Scientist: Which surface does this nanobody cover on its target, a winged helix-turn-helix domain-containing protein from Microbacteriaceae? Both chains are numbered sequentially, without an antibody scheme.

Target: MHDAISGTSRLITLRFLLENPGSTRTQLVEGSGLTPSTARIVLRELEELGYVEADVTGDRNGRPVHYAARRDVLTDDLTAFVAWMLR

Starting binder: QVQLVESGGRLVQTGGSLRLSCAASGDIKKLVGEGWFRQAPGKEREFVAAIFNIRGRIYYADSVAGRFTISRDNAKNTVALQMNSLKPEDTAIYYCAAFSRKGGSQYHDYWGQGTQVTVSS

Computed backbone of the complex, before any changes:
């Protein structure tokens, strides 16, 4: 696997989900211009990092997963990082 | 737990270049930021450069901007600091540092043991 997720792809995904909470991966692809493979990887990475939450873990009987961005986590992390950096 | 190990510190002449490296291991997937700080004898530890991981945004102290470059190799879990145009005032112990969420709006930082950089006239 050589799909290195760029900061642009992560930011595109986060912005889309902040504006369209509860979107599926297909809706993200259709709305953002990311490829399906990039969207899959970015969503997994953002979920592992805590910036995106899913309504279920993985697909169940083919039912799509709905995603939302965690604005509170994003804001808290940035604020804490700036305070840490300026010490 | 996160472990950080610096390498590359040594004696160089004014105007010289040096590359520091920091290997990170342990629970490193959730790091919020990574960077470098330095401490000269008798002075407070000061910020040098850092990366805010989710955005890949890089920050530099004014004293090193244009001369130092921070970079990250995600495959090797290393953060490097390329230091060019070195000056005697860059003499310090350089610390690799990482910043992590602990949960519940709690954060924790991790520090390496430091690597000595000495810039001679």
């Amino acid at each position: 696997m050589h799909d290195a997720i760029s900061g642009t792809s992560r930011l595109i995904t986060l912005r889309f989900l902040l504006e369209n909470p509860g979107s599926t991966r297909t809706q993200l692809v259709e709305g953002s211009g990311l490829t399906p493979s990039t969207a899959r990887i970015v969503l997994r990475e953002l979920e592992e990092l805590g910036y995106v939450e899913a309504d279920v873990t993985g697909d169940r009987n083919g039912r799509p997963v709905h995603y939302a961005a965690r604005r509170d986590v994003l804001t808290d992390d940035l604020t804490a990082f700036v305070a840490w950096m300026l010490r | 737990q996160v472990q950080l190990v610096e390498s590359g510190g040594r004696l160089v002449q004014t105007g010289g270049s040096l590359r520091l490296s920091c290997a990170a291991s342990g629970d490193i997937k959730k790091l919020v930021g990574e960077g470098w700080f330095r401490q000269a004898p008798g002075k407070e530890r000061e910020f040098v450069a850092a990366i805010f991981n989710i955005r890949g945004r890089i920050y530099y102290a004014d004293s090193v901007a244009g001369r130092f470059t921070i970079s990250r190799d995600n495959a090797k879990n290393t953060v490097a600091l390329q230091m060019n145009s070195l000056k005697p005032e860059d003499t310090a112990i350089y610390y690799c540092a990482a910043f992590s969420r602990k949960g519940g709006s709690q954060y924790h930082d991790y520090w390496g043991q430091g690597t000595q950089v000495t810039v001679s006239s």

Colleague: Mostly a helix near the target's C-terminus, bearing acidic D76 and D77 and hydrophobic A80, F81, W84 and M85, plus patches around R10 and Y51. All structures and outcomes here are computed predictions, not measurements.

Scientist: Binder F99, in CDR3, rests on target A80, F81 and W84. F99L would impair recognition. True?

Colleague: Not true; predicted recognition improves, making this the working design. Leucine keeps those contacts, and binder R101 gains a hydrogen bond to target Y51, though binder D109 loses one to W84. A smaller hydrophobe may let the surfaces settle together.

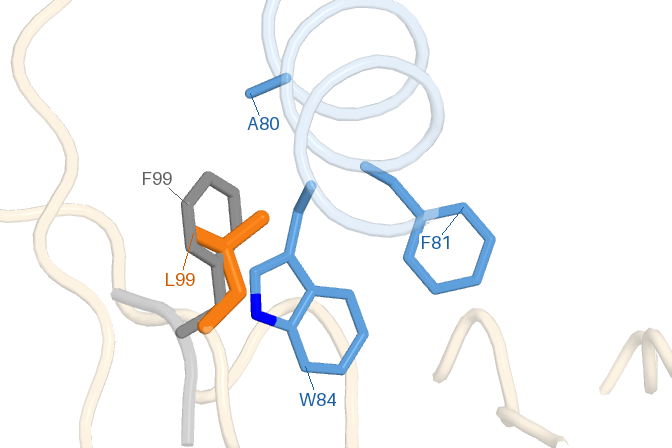
F99L beside target A80, F81 and W84, with the old side chain gray, the new one orange and target residues blue. Each close-up shows one of several predicted models, with close polar atoms joined by dashes; the text goes by what most predictions agree on, which may be fewer bonds.

Scientist: Nearby A97 touches target W84. What is the net effect of A97S?

Colleague: No net effect is predicted, so alanine stays. Serine adds a hydrogen bond to W84, perhaps just repaying the cost of taking its hydroxyl out of water.

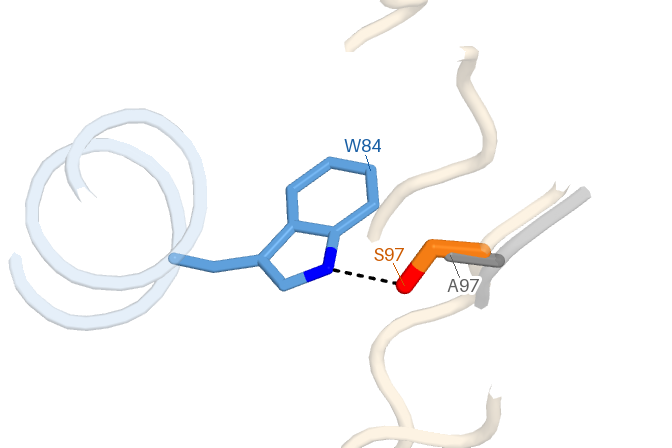
A97S beside target W84.

Scientist: R55 in CDR2 lies against target L11, and A98 in CDR3 grazes W84. Is R55T/A98P worse than the working design?

Colleague: Yes, predicted binding is far worse, with no reliable placement on the target. Proline might distort the base of CDR3, but either mutation could be responsible.

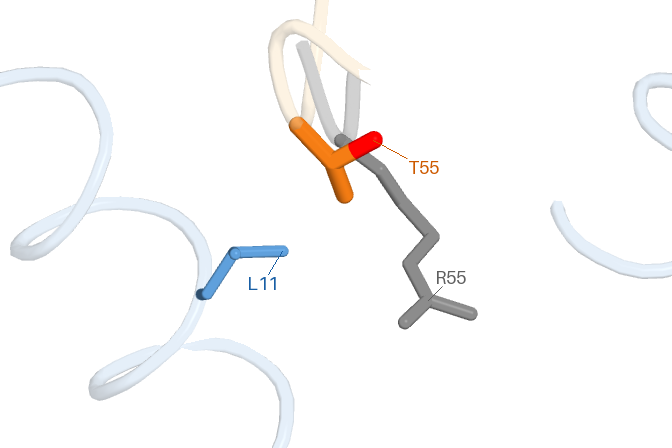
R55T, overlaid on the earlier design's pose, beside target L11.

Scientist: G33 in CDR1 skims target F81 and W84, while Y59 in CDR2 covers F81 and M85. Briefly, what should G33N/Y59L do?

Colleague: It is expected to diminish binding sharply, and the binder's position becomes uncertain. Asparagine could crowd the aromatic rings, or leucine could cover less surface; this mutant cannot separate the two.

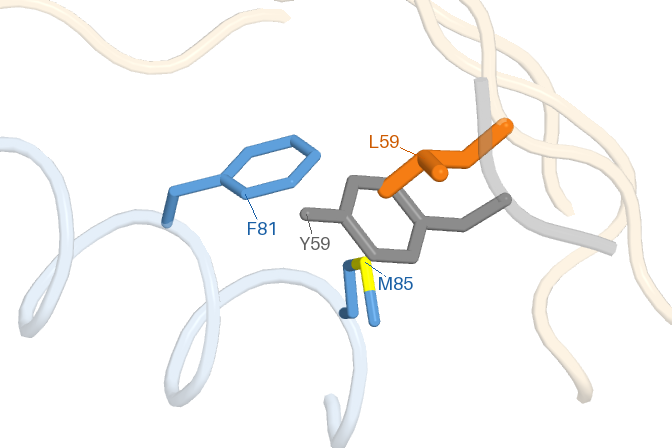
Y59L beside target F81 and M85.

Scientist: S105 in CDR3 hydrogen-bonds to target D76. Is S105H beneficial, detrimental or neutral?

Colleague: Neutral, by prediction, so serine remains. Histidine makes the same bond, suggesting either donor can serve the carboxylate.

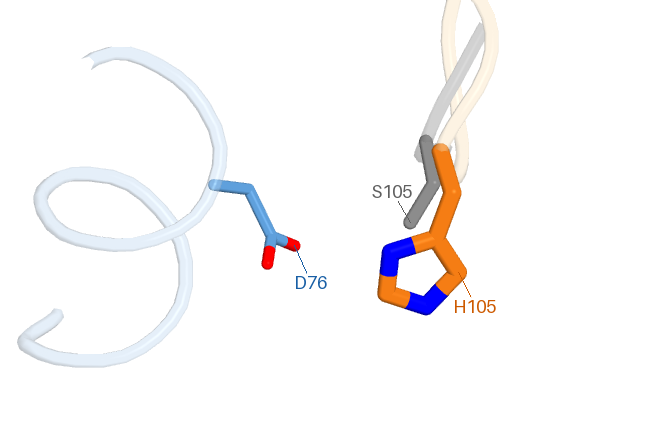
S105H beside target D76.

Scientist: F52 in CDR2 contacts target D77, L78 and F81, and R55 still meets L11. Does F52Y/R55S bind more tightly or more loosely?

Colleague: More tightly in the prediction, and both mutations carry forward. Tyrosine keeps L78 and F81, serine keeps L11, and binder I54 gains a backbone hydrogen bond with target R10. Removing a positive charge near R10 may help, though neither mutation can be credited alone.

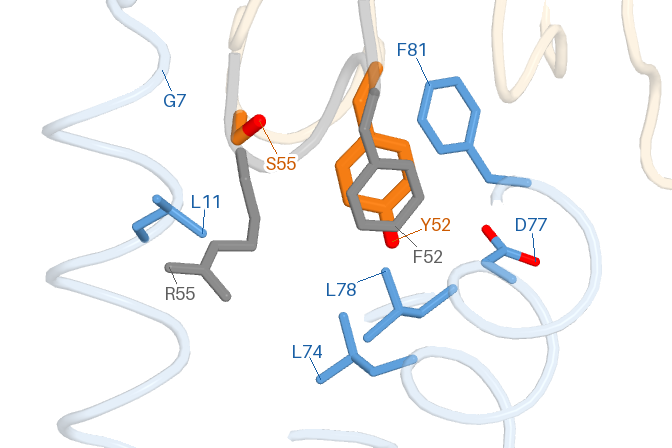
F52Y/R55S among target L11, D77, L78 and F81.

Scientist: Y52 now sits on target L78 and F81. Y107 in CDR3 lies along D76, D77 and A80, hydrogen-bonding to both aspartates' backbones and D77's side chain. Y52N/Y107F would impair recognition. True?

Colleague: True, predicted recognition suffers badly. Asparagine loses L78, and phenylalanine keeps its packing but none of those hydrogen bonds. Giving up hydrophobic cover and polar anchoring together probably explains it.

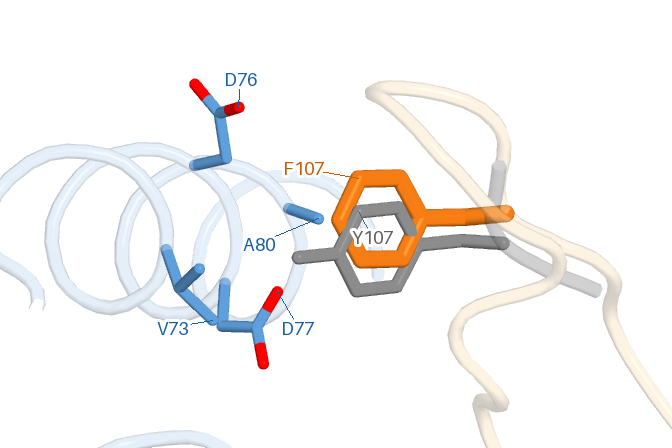
Y107F beside target D76, D77 and A80.

Scientist: V32 in CDR1 touches target D77. G33 brushes F81 and W84, and binder I51 brushes F81. What is the net effect of V32Y/G33V/I51F?

Colleague: A large predicted loss. Y32 hydrogen-bonds to D77's backbone and V33 presses on both target rings, while F51 has no lasting contact. But binder L99 loses F81, Y59 loses M85 and I54 loses L14, so added bulk may displace established packing.

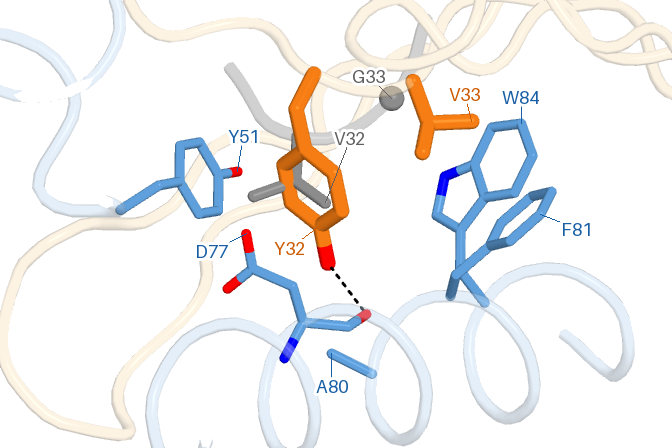
V32Y/G33V near target D77, F81 and W84.

Scientist: In CDR1, K29 grazes target L49 and L31 has no stable contact. I54 in CDR2 meets R10, L14 and Y51. Is K29E/L31I/I54V worse?

Colleague: No, it's predicted to be better and becomes the working design. Valine keeps Y51 and R10, including the backbone bond, and binder K30 now reaches target L49. Neither E29 nor I31 holds a contact, and several others disappear, so the contacts don't explain the gain.

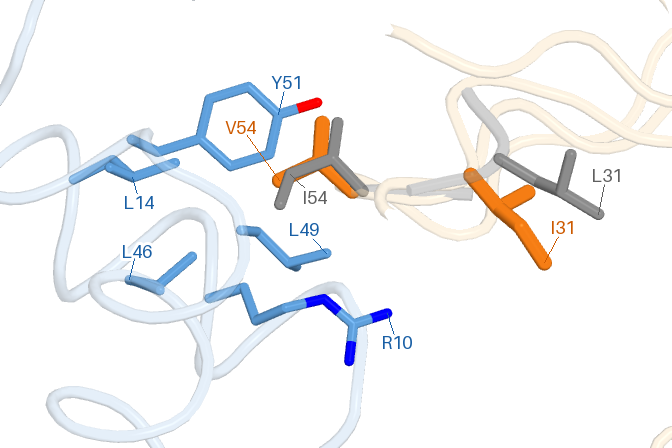
I54V and L31I with target R10, L14, L49 and Y51.

Scientist: Binder I51 only skims target F81. What is expected of I51F alone?

Colleague: No effect on binding, so isoleucine stays. Phenylalanine hardly reaches F81 either. This suggests the earlier V32Y/G33V/I51F loss came from its CDR1 mutations, although the background has changed.

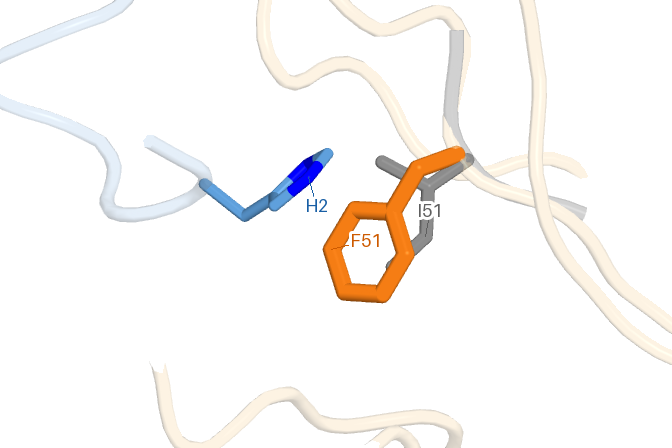
I51F with target H2.

Scientist: K30 leans on target L49, and G35 grazes W84. R101 in CDR3 forms a salt bridge with D77, touches V73, and hydrogen-bonds to Y51 and L49's backbone. Which label fits K30R/G35I/R101K?

Colleague: Strongly detrimental by prediction, with no dependable bound arrangement. Lysine may not reach all of R101's partners, and isoleucine may crowd W84, but the causes are entangled.

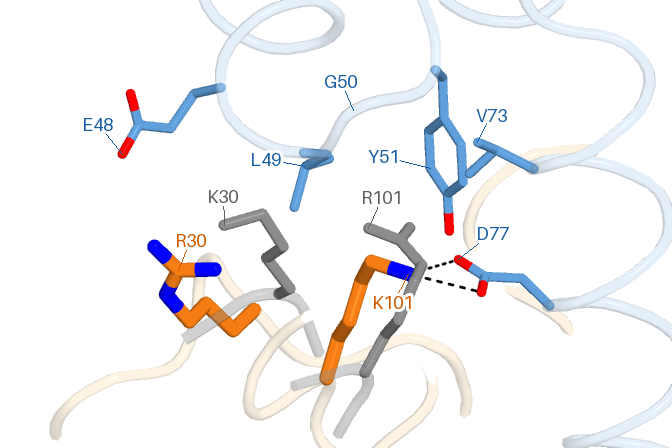
R101K and K30R near target L49, Y51, V73 and D77.

Scientist: L99 now contacts target A80 and W84, while binder I51 still brushes F81. Is I51V/L99N tighter or looser?

Colleague: Looser, as modelled. Valine remains marginal, and asparagine keeps W84 but loses A80. A polar amide probably suits this patch less than leucine or phenylalanine, though I51V may contribute.

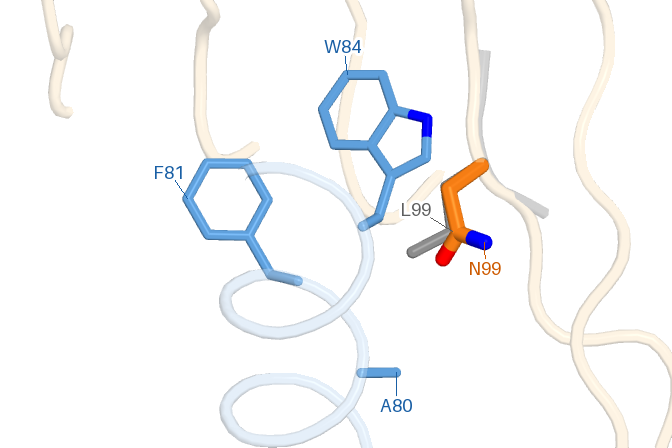
L99N beside target A80, F81 and W84.

Scientist: N53 in CDR2 makes a backbone hydrogen bond with target R10, A98 skims W84, and S105 bonds to D76. N53D/A98Q/S105Y would impair recognition. True?

Colleague: True; predicted recognition drops steeply, leaving no trustworthy pose to inspect. Both mutants replacing A98 fare badly, hinting that alanine fits best, but each carries other mutations.

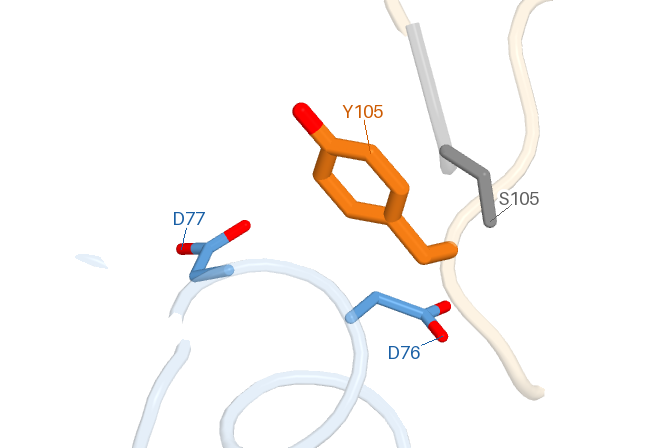
S105Y beside target D76 and D77.

Scientist: V32 rests against target D77. What is the net effect of V32N alone?

Colleague: A large predicted loss, even though N32 and binder Y52 both gain hydrogen bonds to D77. Elsewhere, binder K30 leaves L49, V54 stops packing against R10, and Y107 loses its bond to D76's backbone. Valine's compact, nonpolar shape may keep the surrounding loops seated.

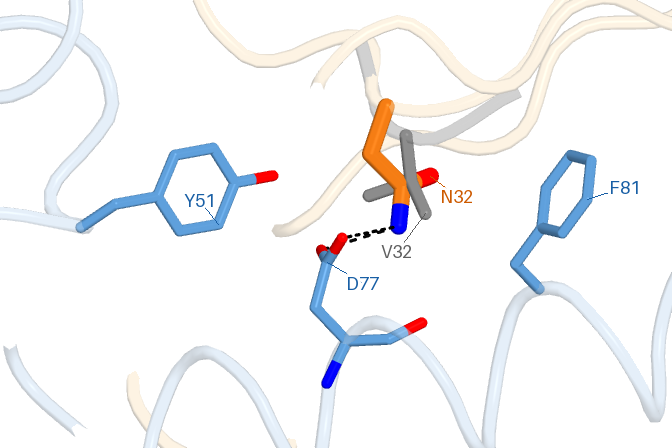
V32N among target Y51, D77 and F81.

Scientist: Take V32 on target D77 again, V54 on R10 and Y51, and Y107 bonded to D76 and D77. Is V32I/V54S/Y107L worse?

Colleague: Yes, far worse in the prediction. Isoleucine reaches F81, but serine loses R10 and leucine retains only A80. Binder S105 and R101 also lose hydrogen bonds, to D76 and L49 respectively. Weakened polar anchoring is a plausible cause, with no single mutation isolated.

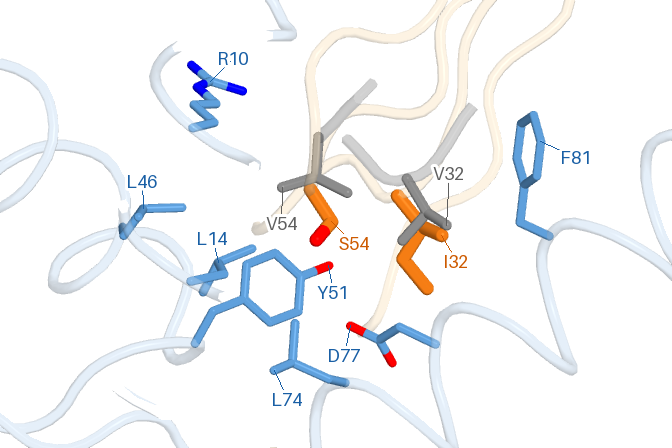
V54S and V32I among target R10, Y51, D77 and F81.

Scientist: Y59 covers target F81 and M85. What should Y59L do by itself?

Colleague: It is expected to have no effect, and tyrosine stays. Leucine keeps both contacts, so hydrophobic cover seems sufficient. That points to G33N in the earlier G33N/Y59L loss, allowing for the different background.

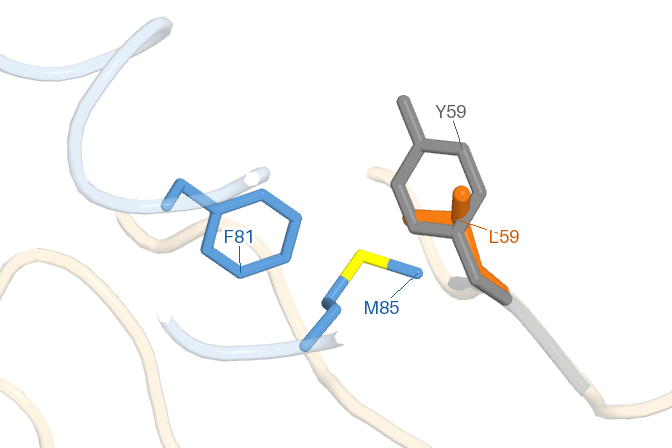
Y59L beside target F81 and M85.

Scientist: S55 touches target L11. Is S55G beneficial, detrimental or neutral?

Colleague: Detrimental, by prediction. Glycine only grazes G7 and L11, and neighbouring binder V54 loses both its packing and its backbone bond with target R10. Extra flexibility may unsettle CDR2.

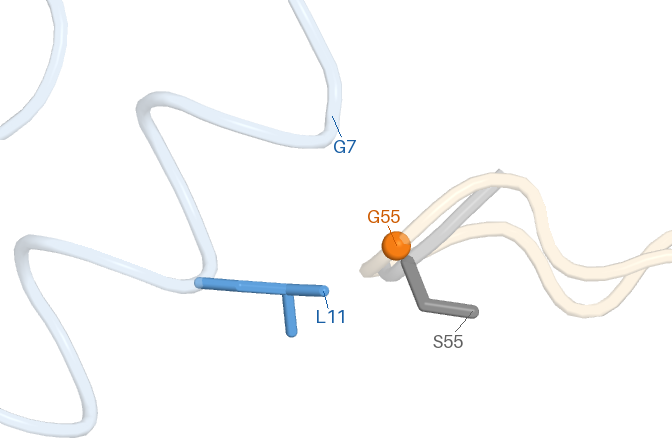
S55G beside target G7 and L11.

Scientist: Which design is best overall?

Colleague: The one carrying K29E/L31I/F52Y/I54V/R55S/F99L. Its predicted binding is far better than the starting binder's, and its interface is modelled with confidence.

Final binder: QVQLVESGGRLVQTGGSLRLSCAASGDIEKIVGEGWFRQAPGKEREFVAAIYNVSGRIYYADSVAGRFTISRDNAKNTVALQMNSLKPEDTAIYYCAALSRKGGSQYHDYWGQGTQVTVSS

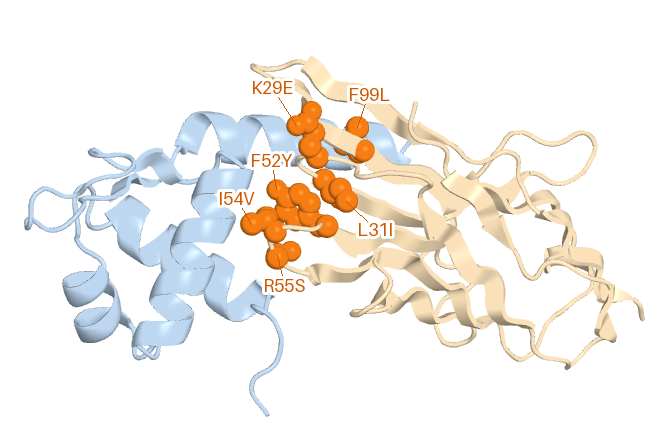
The whole final complex, with the target pale blue, the binder pale orange and side chains differing from the start as orange spheres.

Scientist: What does this target want from a binder?

Colleague: The predictions favor hydrophobic cover over target L78, A80, F81, W84 and M85, supplied by binder F37, F47, A50, Y52, Y59, A97 and L99. Leucine is preferred to phenylalanine at 99, and serves as well as tyrosine at 59.

Target D76 and D77 appear to want precisely placed polar partners: binder R101, Y107, and a donor such as serine or histidine at 105. In CDR2, the favored design has N53 and V54 making backbone bonds with target R10, and S55 against L11.

The predictions argue against asparagine at binder position 32 and glycine at 55. Less certainly, since the mutations come in groups, they discourage enlarging G33, G35 or A98, making 99 polar, and replacing R101 or Y107. An extra hydrogen bond is not enough in itself, particularly when it comes at the cost of surrounding contacts.